# Reading an antibody interface on a Veg family protein

The target is a Veg family protein from Bacillota, possibly a single domain of it.

Target sequence: MGKSNITDIRQHLEGHVGNKVQISANKGRKRIVLQEGVLESTYPCVFMVRVKEDRGSYEHQVTYMYSDVLTEDVVIEFV

Its site combines helical patches, exposed strands and a positively charged loop. The binder is an antibody Fv with heavy (HC) and light (LC) variable domains.

Starting design: VH: EVQLVQSGAEVKKPGESLKISCKGSGYRFTFHRIHWVRQAPGQRLEWMGSIYPLSGRTAYNQKFKDRFVFSLDTSVSTAYLQISSLKAEDTAVYYCARTHLAAFAYWGQGTTVTVSS VL: DIQMTQSPSSVSASVGDRVTITCSASQGDDGILNWYQQKPGKAPKLLIYHASNLQSGVPSRFSGSGSGTDFTLTISSLQPEDFATYYCQYYSSLTSTFGGGTKLEIK

The two are predicted to dock like this:
Amino acid sequence: MGKSNITDIRQHLEGHVGNKVQISANKGRKRIVLQEGVLESTYPCVFMVRVKEDRGSYEHQVTYMYSDVLTEDVVIEFV
Amino acid sequence: EVQLVQSGAEVKKPGESLKISCKGSGYRFTFHRIHWVRQAPGQRLEWMGSIYPLSGRTAYNQKFKDRFVFSLDTSVSTAYLQISSLKAEDTAVYYCARTHLAAFAYWGQGTTVTVSS
Amino acid sequence: DIQMTQSPSSVSASVGDRVTITCSASQGDDGILNWYQQKPGKAPKLLIYHASNLQSGVPSRFSGSGSGTDFTLTISSLQPEDFATYYCQYYSSLTSTFGGGTKLEIK
């Protein structure tokens, strides 16, 4: 079921809180957006990444759903 | 250490089928796509497609939608490439590869397939 | 579908020469460009990822540049061990296209 796969993704990410990550997201127009950040927290359905802009002058949080990792709308890699 | 180890060389006749394995180790197999790449003798690298072990979802290069099937056995961290109704032009080295940061950083050693009458 | 045009198809050069290889994508902006070296009988080896980043363990004489549709791999001072075939790769939307390759022969 989809819930067991979501739990597997969440448990995997829980072990890497505090680690550097690279996130890529595919838009319907084949656009890849690559961002570096730190995996900040995990929640039951979502996780949050703290992202710095180039040169580190601006930080913000981005929220991602585990279901998007399952569908590959979001790809997360640890650096 | 991330490793991809492929099954050994195959010599086949036209019309037969074969199944190449690619076993991954040193990482969480289910969270990384396995890509398949073909290289005929003296030719360029050709991307054939990929499979995502977590979902089983495949993506095929249109050229390889027939006779080429990607599959998995996640219990042994292994991806498979099955080729049916082999033709002489299927003679090639077949590689599996895994991405890191959107580049193929890890490659299997390749499986040489020879199809001759 | 993205098409990759890689040139030259072959080059013969002497040790110490500067060699430049180019790749052009038929359309651009959405994907990532990587470079690989392949020696006979071996799997390809990643050299440059994301157009300009040197992979760990790769000598600093290799460099990459470019953006959009046009990309360049440069070997600043050719060494005997650089005899190989070089491929660019355009990676987009979980799919990939390789260039035609450049065979580099050392005189």

Nothing here has been tested in a laboratory: all structures and binding effects are computed. Numbering is sequential along each chain. Binder residues carry HC or LC, and unprefixed residues are the target's. Each candidate is compared with the parent, the best design so far.

## The helices and strands

True or false: HC p.Leu54Pro/p.Thr99Asn would boost affinity.

Prediction: false; affinity falls sharply. In the parent, HC Leu54 in CDR-H2 rests against Ile9 and Leu70, while HC Thr99 grazes Glu77. The candidate cannot be placed reliably. Proline may distort the loop and sacrifice hydrophobic contact, but either mutation could be responsible.

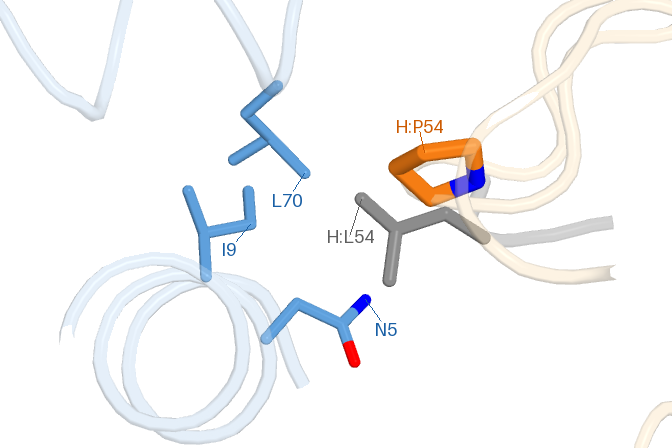
HC p.Leu54Pro near Ile9 and Leu70, with the old side chain gray, the new orange and target residues blue. Throughout, dashed lines are the polar contacts of just the one model drawn; some don't hold up in repeat predictions, and the text doesn't count them.

Would HC p.Leu101Phe with LC p.Leu94Asn make a stronger or weaker binder?

Prediction: stronger, it seems. In CDR-H3, HC Leu101 touches Gln22 and Glu77, whereas phenylalanine spreads across Gln22, Ile23, Leu34, Gln35 and Glu36. LC Asn94 hydrogen-bonds to Glu72, which leucine merely touches. A broad ring plausibly suits the strands, and an amide the acid. Both mutations are kept.

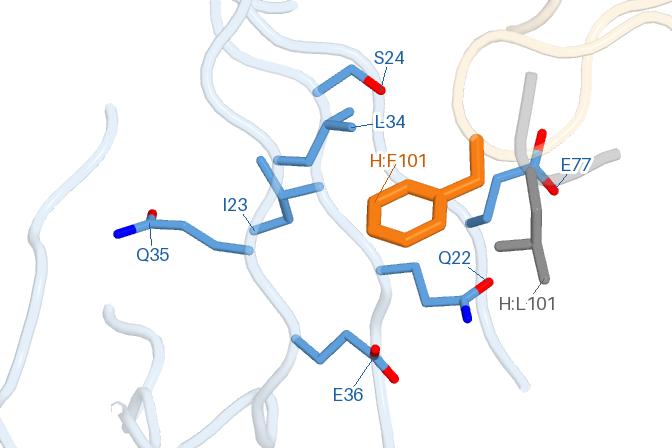
HC p.Leu101Phe beside Gln22, Ile23 and Leu34.

## The basic loop and its neighbors

Is it true that LC p.Ser92Leu/p.Ser93Arg would leave binding unaffected?

Prediction: no, binding rises. These CDR-L3 serines hydrogen-bond to the backbone of Lys30 and Arg29, respectively. LC Leu92 instead nestles against Lys30, Arg31 and Ile32. LC Arg93 contacts Asn26 and Arg29, bonds to the Gly28 backbone and forms a salt bridge with Asp73. Longer side chains apparently engage more of the loop, and both carry forward.

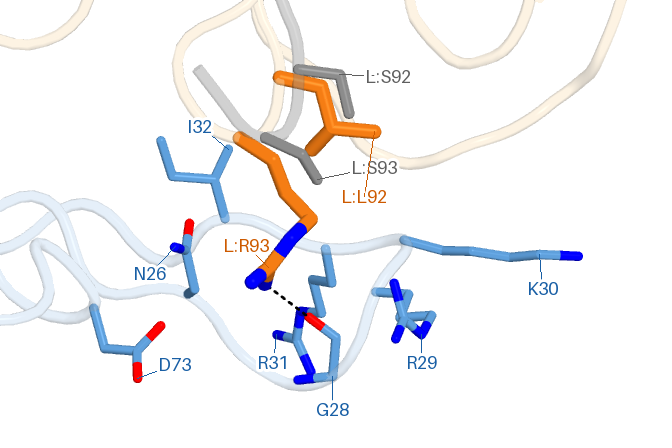
LC p.Ser92Leu/p.Ser93Arg among Arg29, Lys30, Ile32 and Asp73.

Might HC p.Tyr52Ser with LC p.Leu92Glu weaken the binder?

Prediction: yes, greatly. HC Tyr52 leans on Glu72 and bonds to the Val69 backbone; serine offers just a hydrogen bond to Glu72. LC Glu92 keeps Lys30 but loses Arg31 and Ile32. Matching the loop's charge does not appear to offset the packing lost at both positions.

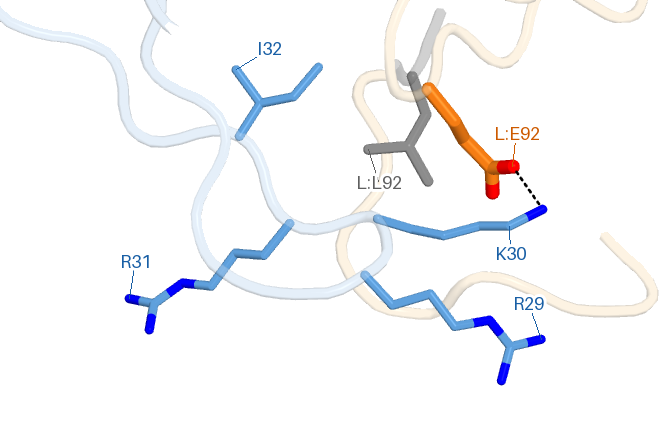
LC p.Leu92Glu beside Lys30, Arg31 and Ile32.

Is binding diminished by HC p.Arg28Asn/p.Ser55Trp with LC p.Leu92Phe?

Prediction: yes, severely. The mutations remove the arginine that bonds to His12, put a bulky ring where HC Ser55 skims Leu70, and enlarge LC Leu92. Crowding is plausible, but no dependable complex emerges to show the cause.

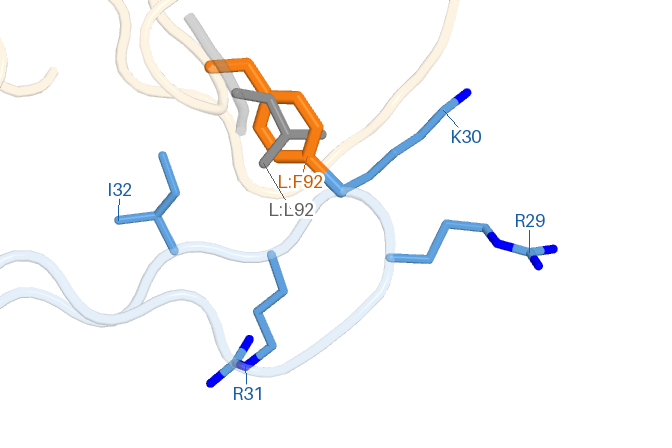
LC p.Leu92Phe near Lys30, Arg31 and Ile32.

## CDR-H3 and the acidic residues

Does HC p.His100Tyr/p.Phe101Tyr bind more tightly than the parent?

Prediction: no, about as tightly, so the parent stays. HC Tyr100 keeps histidine's hydrogen bond to Gln22 and contact with Glu77, though not the bond to Glu77. HC Tyr101 covers the same residues as phenylalanine, suggesting that the hydroxyl adds little.

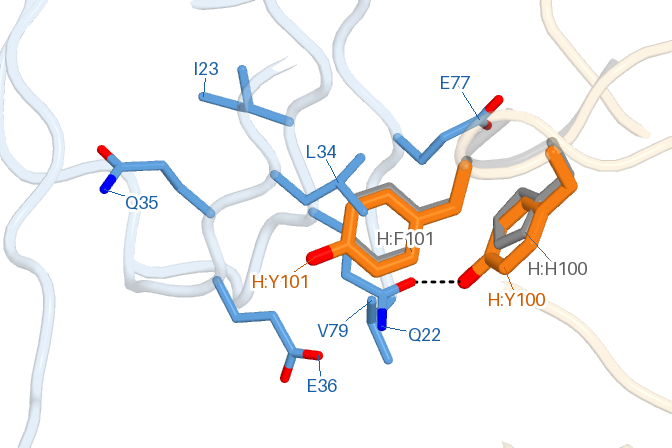
HC p.His100Tyr/p.Phe101Tyr beside Gln22, Leu34 and Glu77.

True or false: HC p.Arg33Tyr/p.Phe101Glu would raise affinity.

Prediction: false; affinity drops steeply. Tyrosine cannot replace the salt bridge from HC Arg33 to Glu72. Glutamate swaps the ring lying on Leu34 for a negative charge near Glu36 and Glu77. Either could hurt, and the binding arrangement is too uncertain to tell.

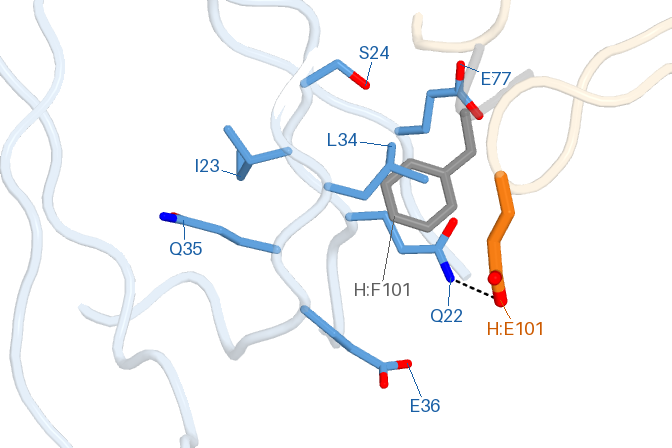
HC p.Phe101Glu near Leu34, Glu36 and Glu77.

Would HC p.Tyr52Ile/p.Thr99Tyr/p.Phe101Trp be stronger or weaker?

Prediction: much weaker, it seems. HC Ile52 touches Thr71 and Glu72 but lacks tyrosine's backbone bond. HC Tyr99 newly reaches Ser24 and Val75, and HC Trp101 adds Gln35. Meanwhile, HC His100 loses its bond to Gln22 and LC Ile32 leaves Leu34. The larger rings may gain contacts at their neighbors' expense.

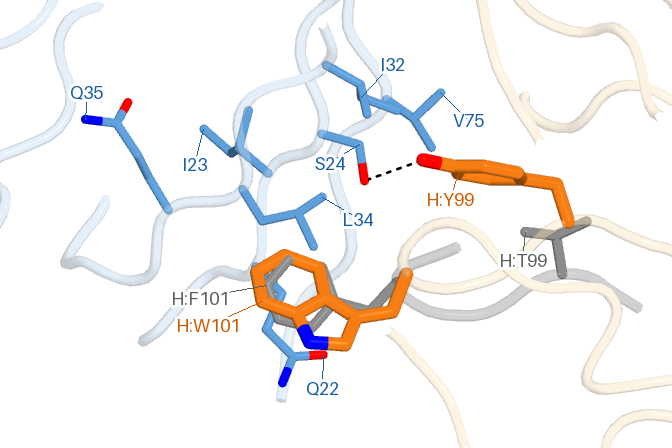
HC p.Thr99Tyr/p.Phe101Trp among Ser24, Leu34 and Val75.

Is it true that HC p.Ser55Val/p.His100Asp with LC p.Asp29Phe would leave binding unchanged?

Prediction: no, binding improves. HC Val55 fits against Val69, Leu70 and Glu72, where serine hardly reaches. LC Phe29 touches Lys30, as aspartate does. HC Asp100 gives up histidine's hydrogen bonds and sits near the like-charged Glu77, while CDR-H1 shifts toward His16. Valine's hydrophobic packing is a plausible contributor, but its effect is not isolated. All three are retained.

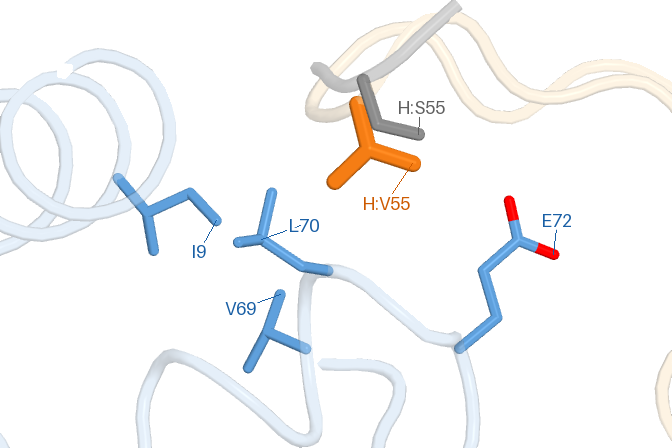
HC p.Ser55Val beside Val69, Leu70 and Glu72, with the old binder overlaid on the new pose.

## CDR-L3

Could you tell me whether LC p.Leu92Ala/p.Asn94Leu weakens binding?

Prediction: yes, substantially. LC Ala92 only brushes Ile32, abandoning Lys30 and Arg31. LC Leu94 cannot make asparagine's hydrogen bond to the Glu72 backbone. Between them, LC Arg93 loses Gly28 and Arg29 while gaining a bond to Thr71, so its neighbors may help position it.

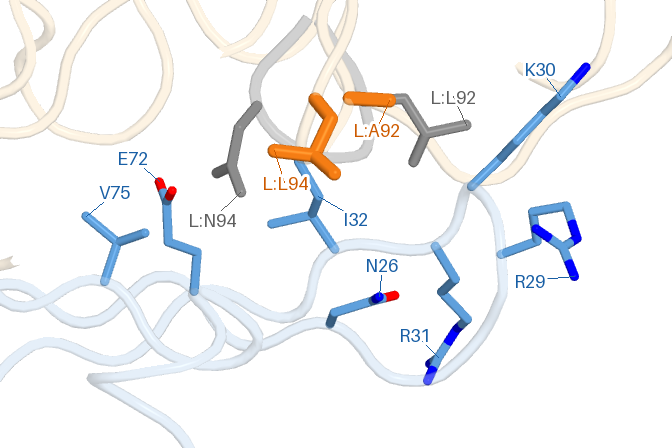
LC p.Leu92Ala/p.Asn94Leu near Lys30, Ile32 and Glu72.

Is binding diminished in LC p.Arg93Gly/p.Asn94Asp?

Prediction: yes, it is diminished. Glycine forfeits arginine's contacts with Asn26, Gly28, Arg29 and Asp73. LC Asp94 loses the Glu72 backbone bond and finds no lasting partner, perhaps because Glu72 and Asp73 repel it.

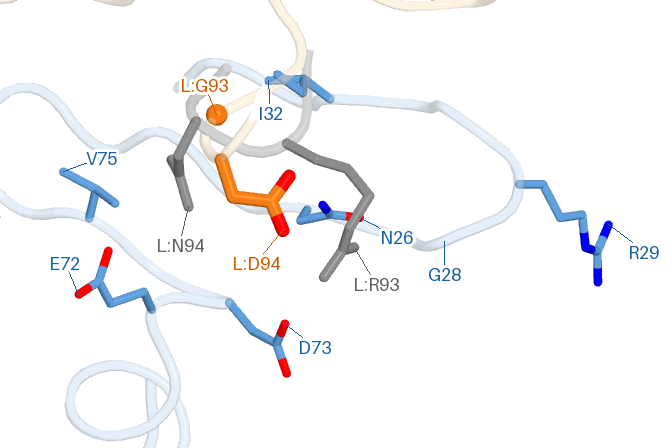
LC p.Arg93Gly/p.Asn94Asp near Arg29, Glu72 and Asp73.

## The heavy-chain aromatics

Does HC p.Phe31Tyr/p.Arg33Gly bind more tightly than the parent?

Prediction: no, far less tightly. In CDR-H1, HC Phe31 lies among His12, Leu13, His16 and Phe78. Tyrosine adds hydrogen bonds to both histidines but loses Leu13. Glycine erases the salt bridge to Glu72, a likely cost, although the hydroxyl may also fit poorly.

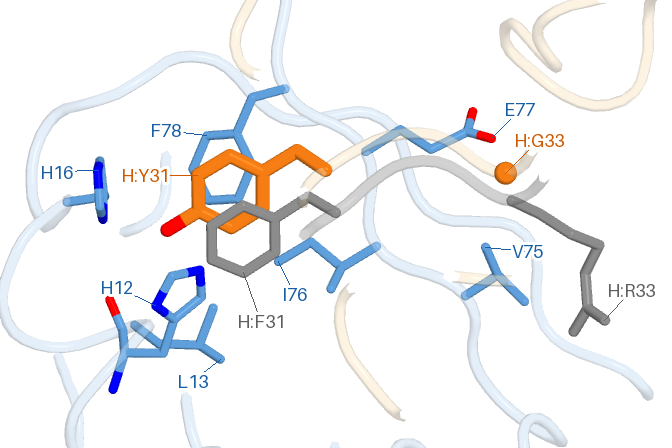
HC p.Phe31Tyr/p.Arg33Gly near His12, His16 and Phe78.

True or false: HC p.Tyr52Arg/p.Phe101Leu would boost affinity.

Prediction: false; affinity declines markedly. In this parent, HC Tyr52 covers Glu72 and Val75 and bonds to the Ile76 backbone, while HC Phe101 spans Gln22, Leu34 and Gln35. Removing both rings leaves no trustworthy arrangement. The starting design accommodates HC Leu101, which casts more suspicion on the arginine.

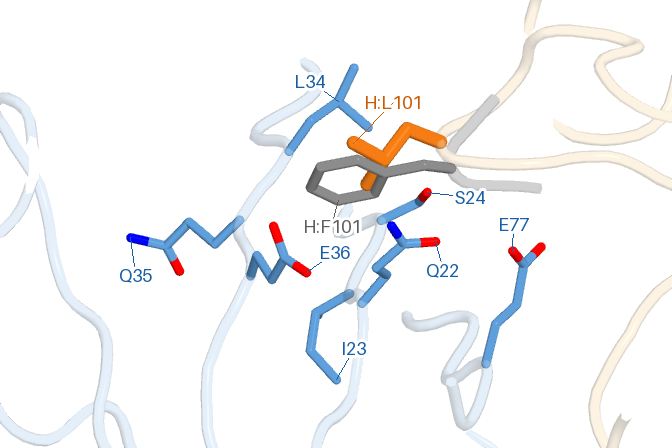
HC p.Phe101Leu beside Gln22, Leu34 and Gln35.

## Around the edges of the interface

Would HC p.Thr58Pro with LC p.Asn53Thr be stronger or weaker?

Prediction: stronger, it seems, and both are kept. Neither position, in CDR-H2 or CDR-L2, steadily touches the target before or after. HC Leu54 gains Val69, while LC Arg93 loses its Asp73 salt bridge. The contacts do not explain the gain, though proline might stiffen its loop.

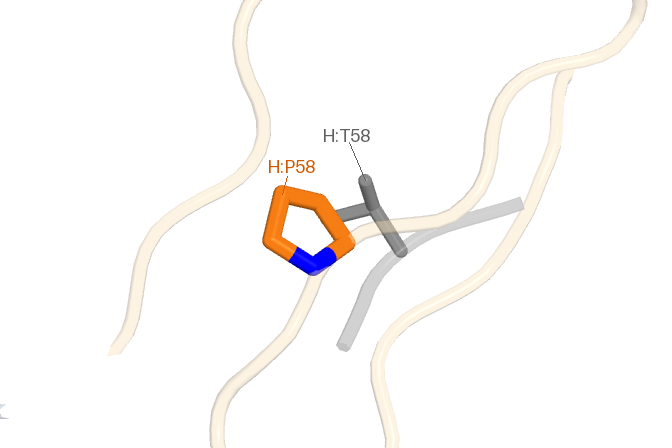
HC p.Thr58Pro, with no target residue close enough to draw.

Is it true that HC p.Ala103Ser/p.Phe104Leu would leave binding unaffected?

Prediction: no, binding drops. These CDR-H3 positions also lack steady target contact in either form. LC Arg93 regains Asp73 but leaves Arg29, and HC Val55 and LC Asn94 both lose Glu72. The mutations may disturb the support beneath the binding loops.

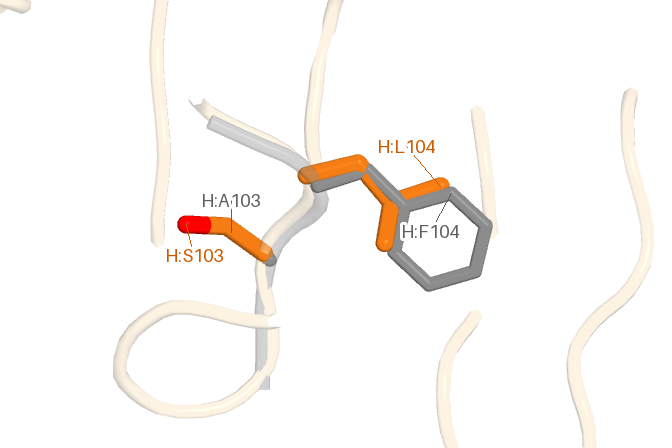
HC p.Ala103Ser/p.Phe104Leu, with no target residue near enough to show.

Might HC p.Thr99Val with LC p.Leu92Phe make a weaker binder?

Prediction: yes, a weaker one. HC Val99 grazes Glu77 just as threonine does. LC Phe92 keeps Lys30 and Ile32 but loses Arg31. LC Arg93 gains hydrogen bonds, yet HC Leu54 slips from Ile9 and Val69. The rigid ring may fit less well than leucine, though valine could share the blame.

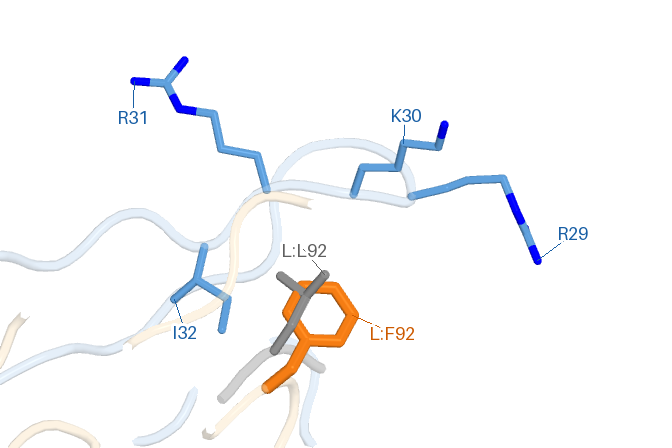
LC p.Leu92Phe against Lys30 and Ile32, near Arg31.

## What the target wants

The best design carries HC p.Ser55Val/p.Thr58Pro/p.His100Asp/p.Leu101Phe and LC p.Asp29Phe/p.Asn53Thr/p.Ser92Leu/p.Ser93Arg/p.Leu94Asn. It is predicted to bind far better than the start, with a confidently modelled interface.

Final design: VH: EVQLVQSGAEVKKPGESLKISCKGSGYRFTFHRIHWVRQAPGQRLEWMGSIYPLVGRPAYNQKFKDRFVFSLDTSVSTAYLQISSLKAEDTAVYYCARTDFAAFAYWGQGTTVTVSS VL: DIQMTQSPSSVSASVGDRVTITCSASQGFDGILNWYQQKPGKAPKLLIYHASTLQSGVPSRFSGSGSGTDFTLTISSLQPEDFATYYCQYYLRNTSTFGGGTKLEIK

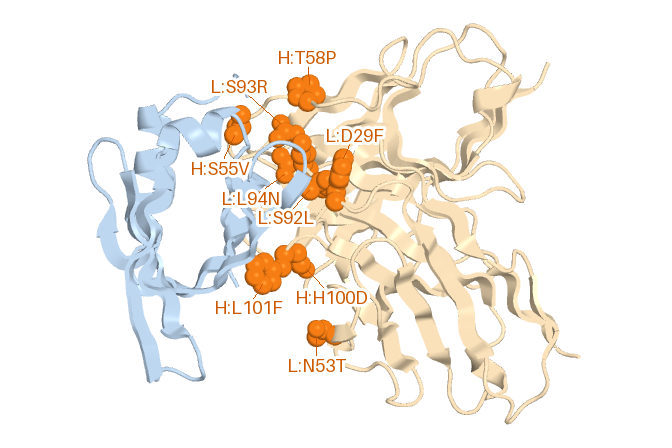
The final complex, with the target pale blue, the binder pale orange and mutated side chains as orange spheres.

Because mutations come in groups, preferences at single positions remain inferences. On the heavy chain, the predictions favor phenylalanine at HC 31 against His12 and Phe78, arginine at HC 33 for Glu72, and tyrosine at HC 52 over Glu72 and Val75. They also favor aliphatic residues at HC 54 and 55 beside the helices, and phenylalanine or tyrosine at HC 101 across the strands.

On the light chain, they favor leucine at LC 92 against Lys30 through Ile32, arginine at LC 93 along the loop, and a neutral hydrogen-bonding amide at LC 94. The Asp73 salt bridge appears dispensable.

Candidates fare worse in the predictions when they remove HC Arg33 or Tyr52, replace LC Leu92 or HC Thr99, or put an acid at HC 101, LC 92 or LC 94. Extra contacts alone are a poor guide, and even residues away from the target, such as HC Ala103 and Phe104, deserve care.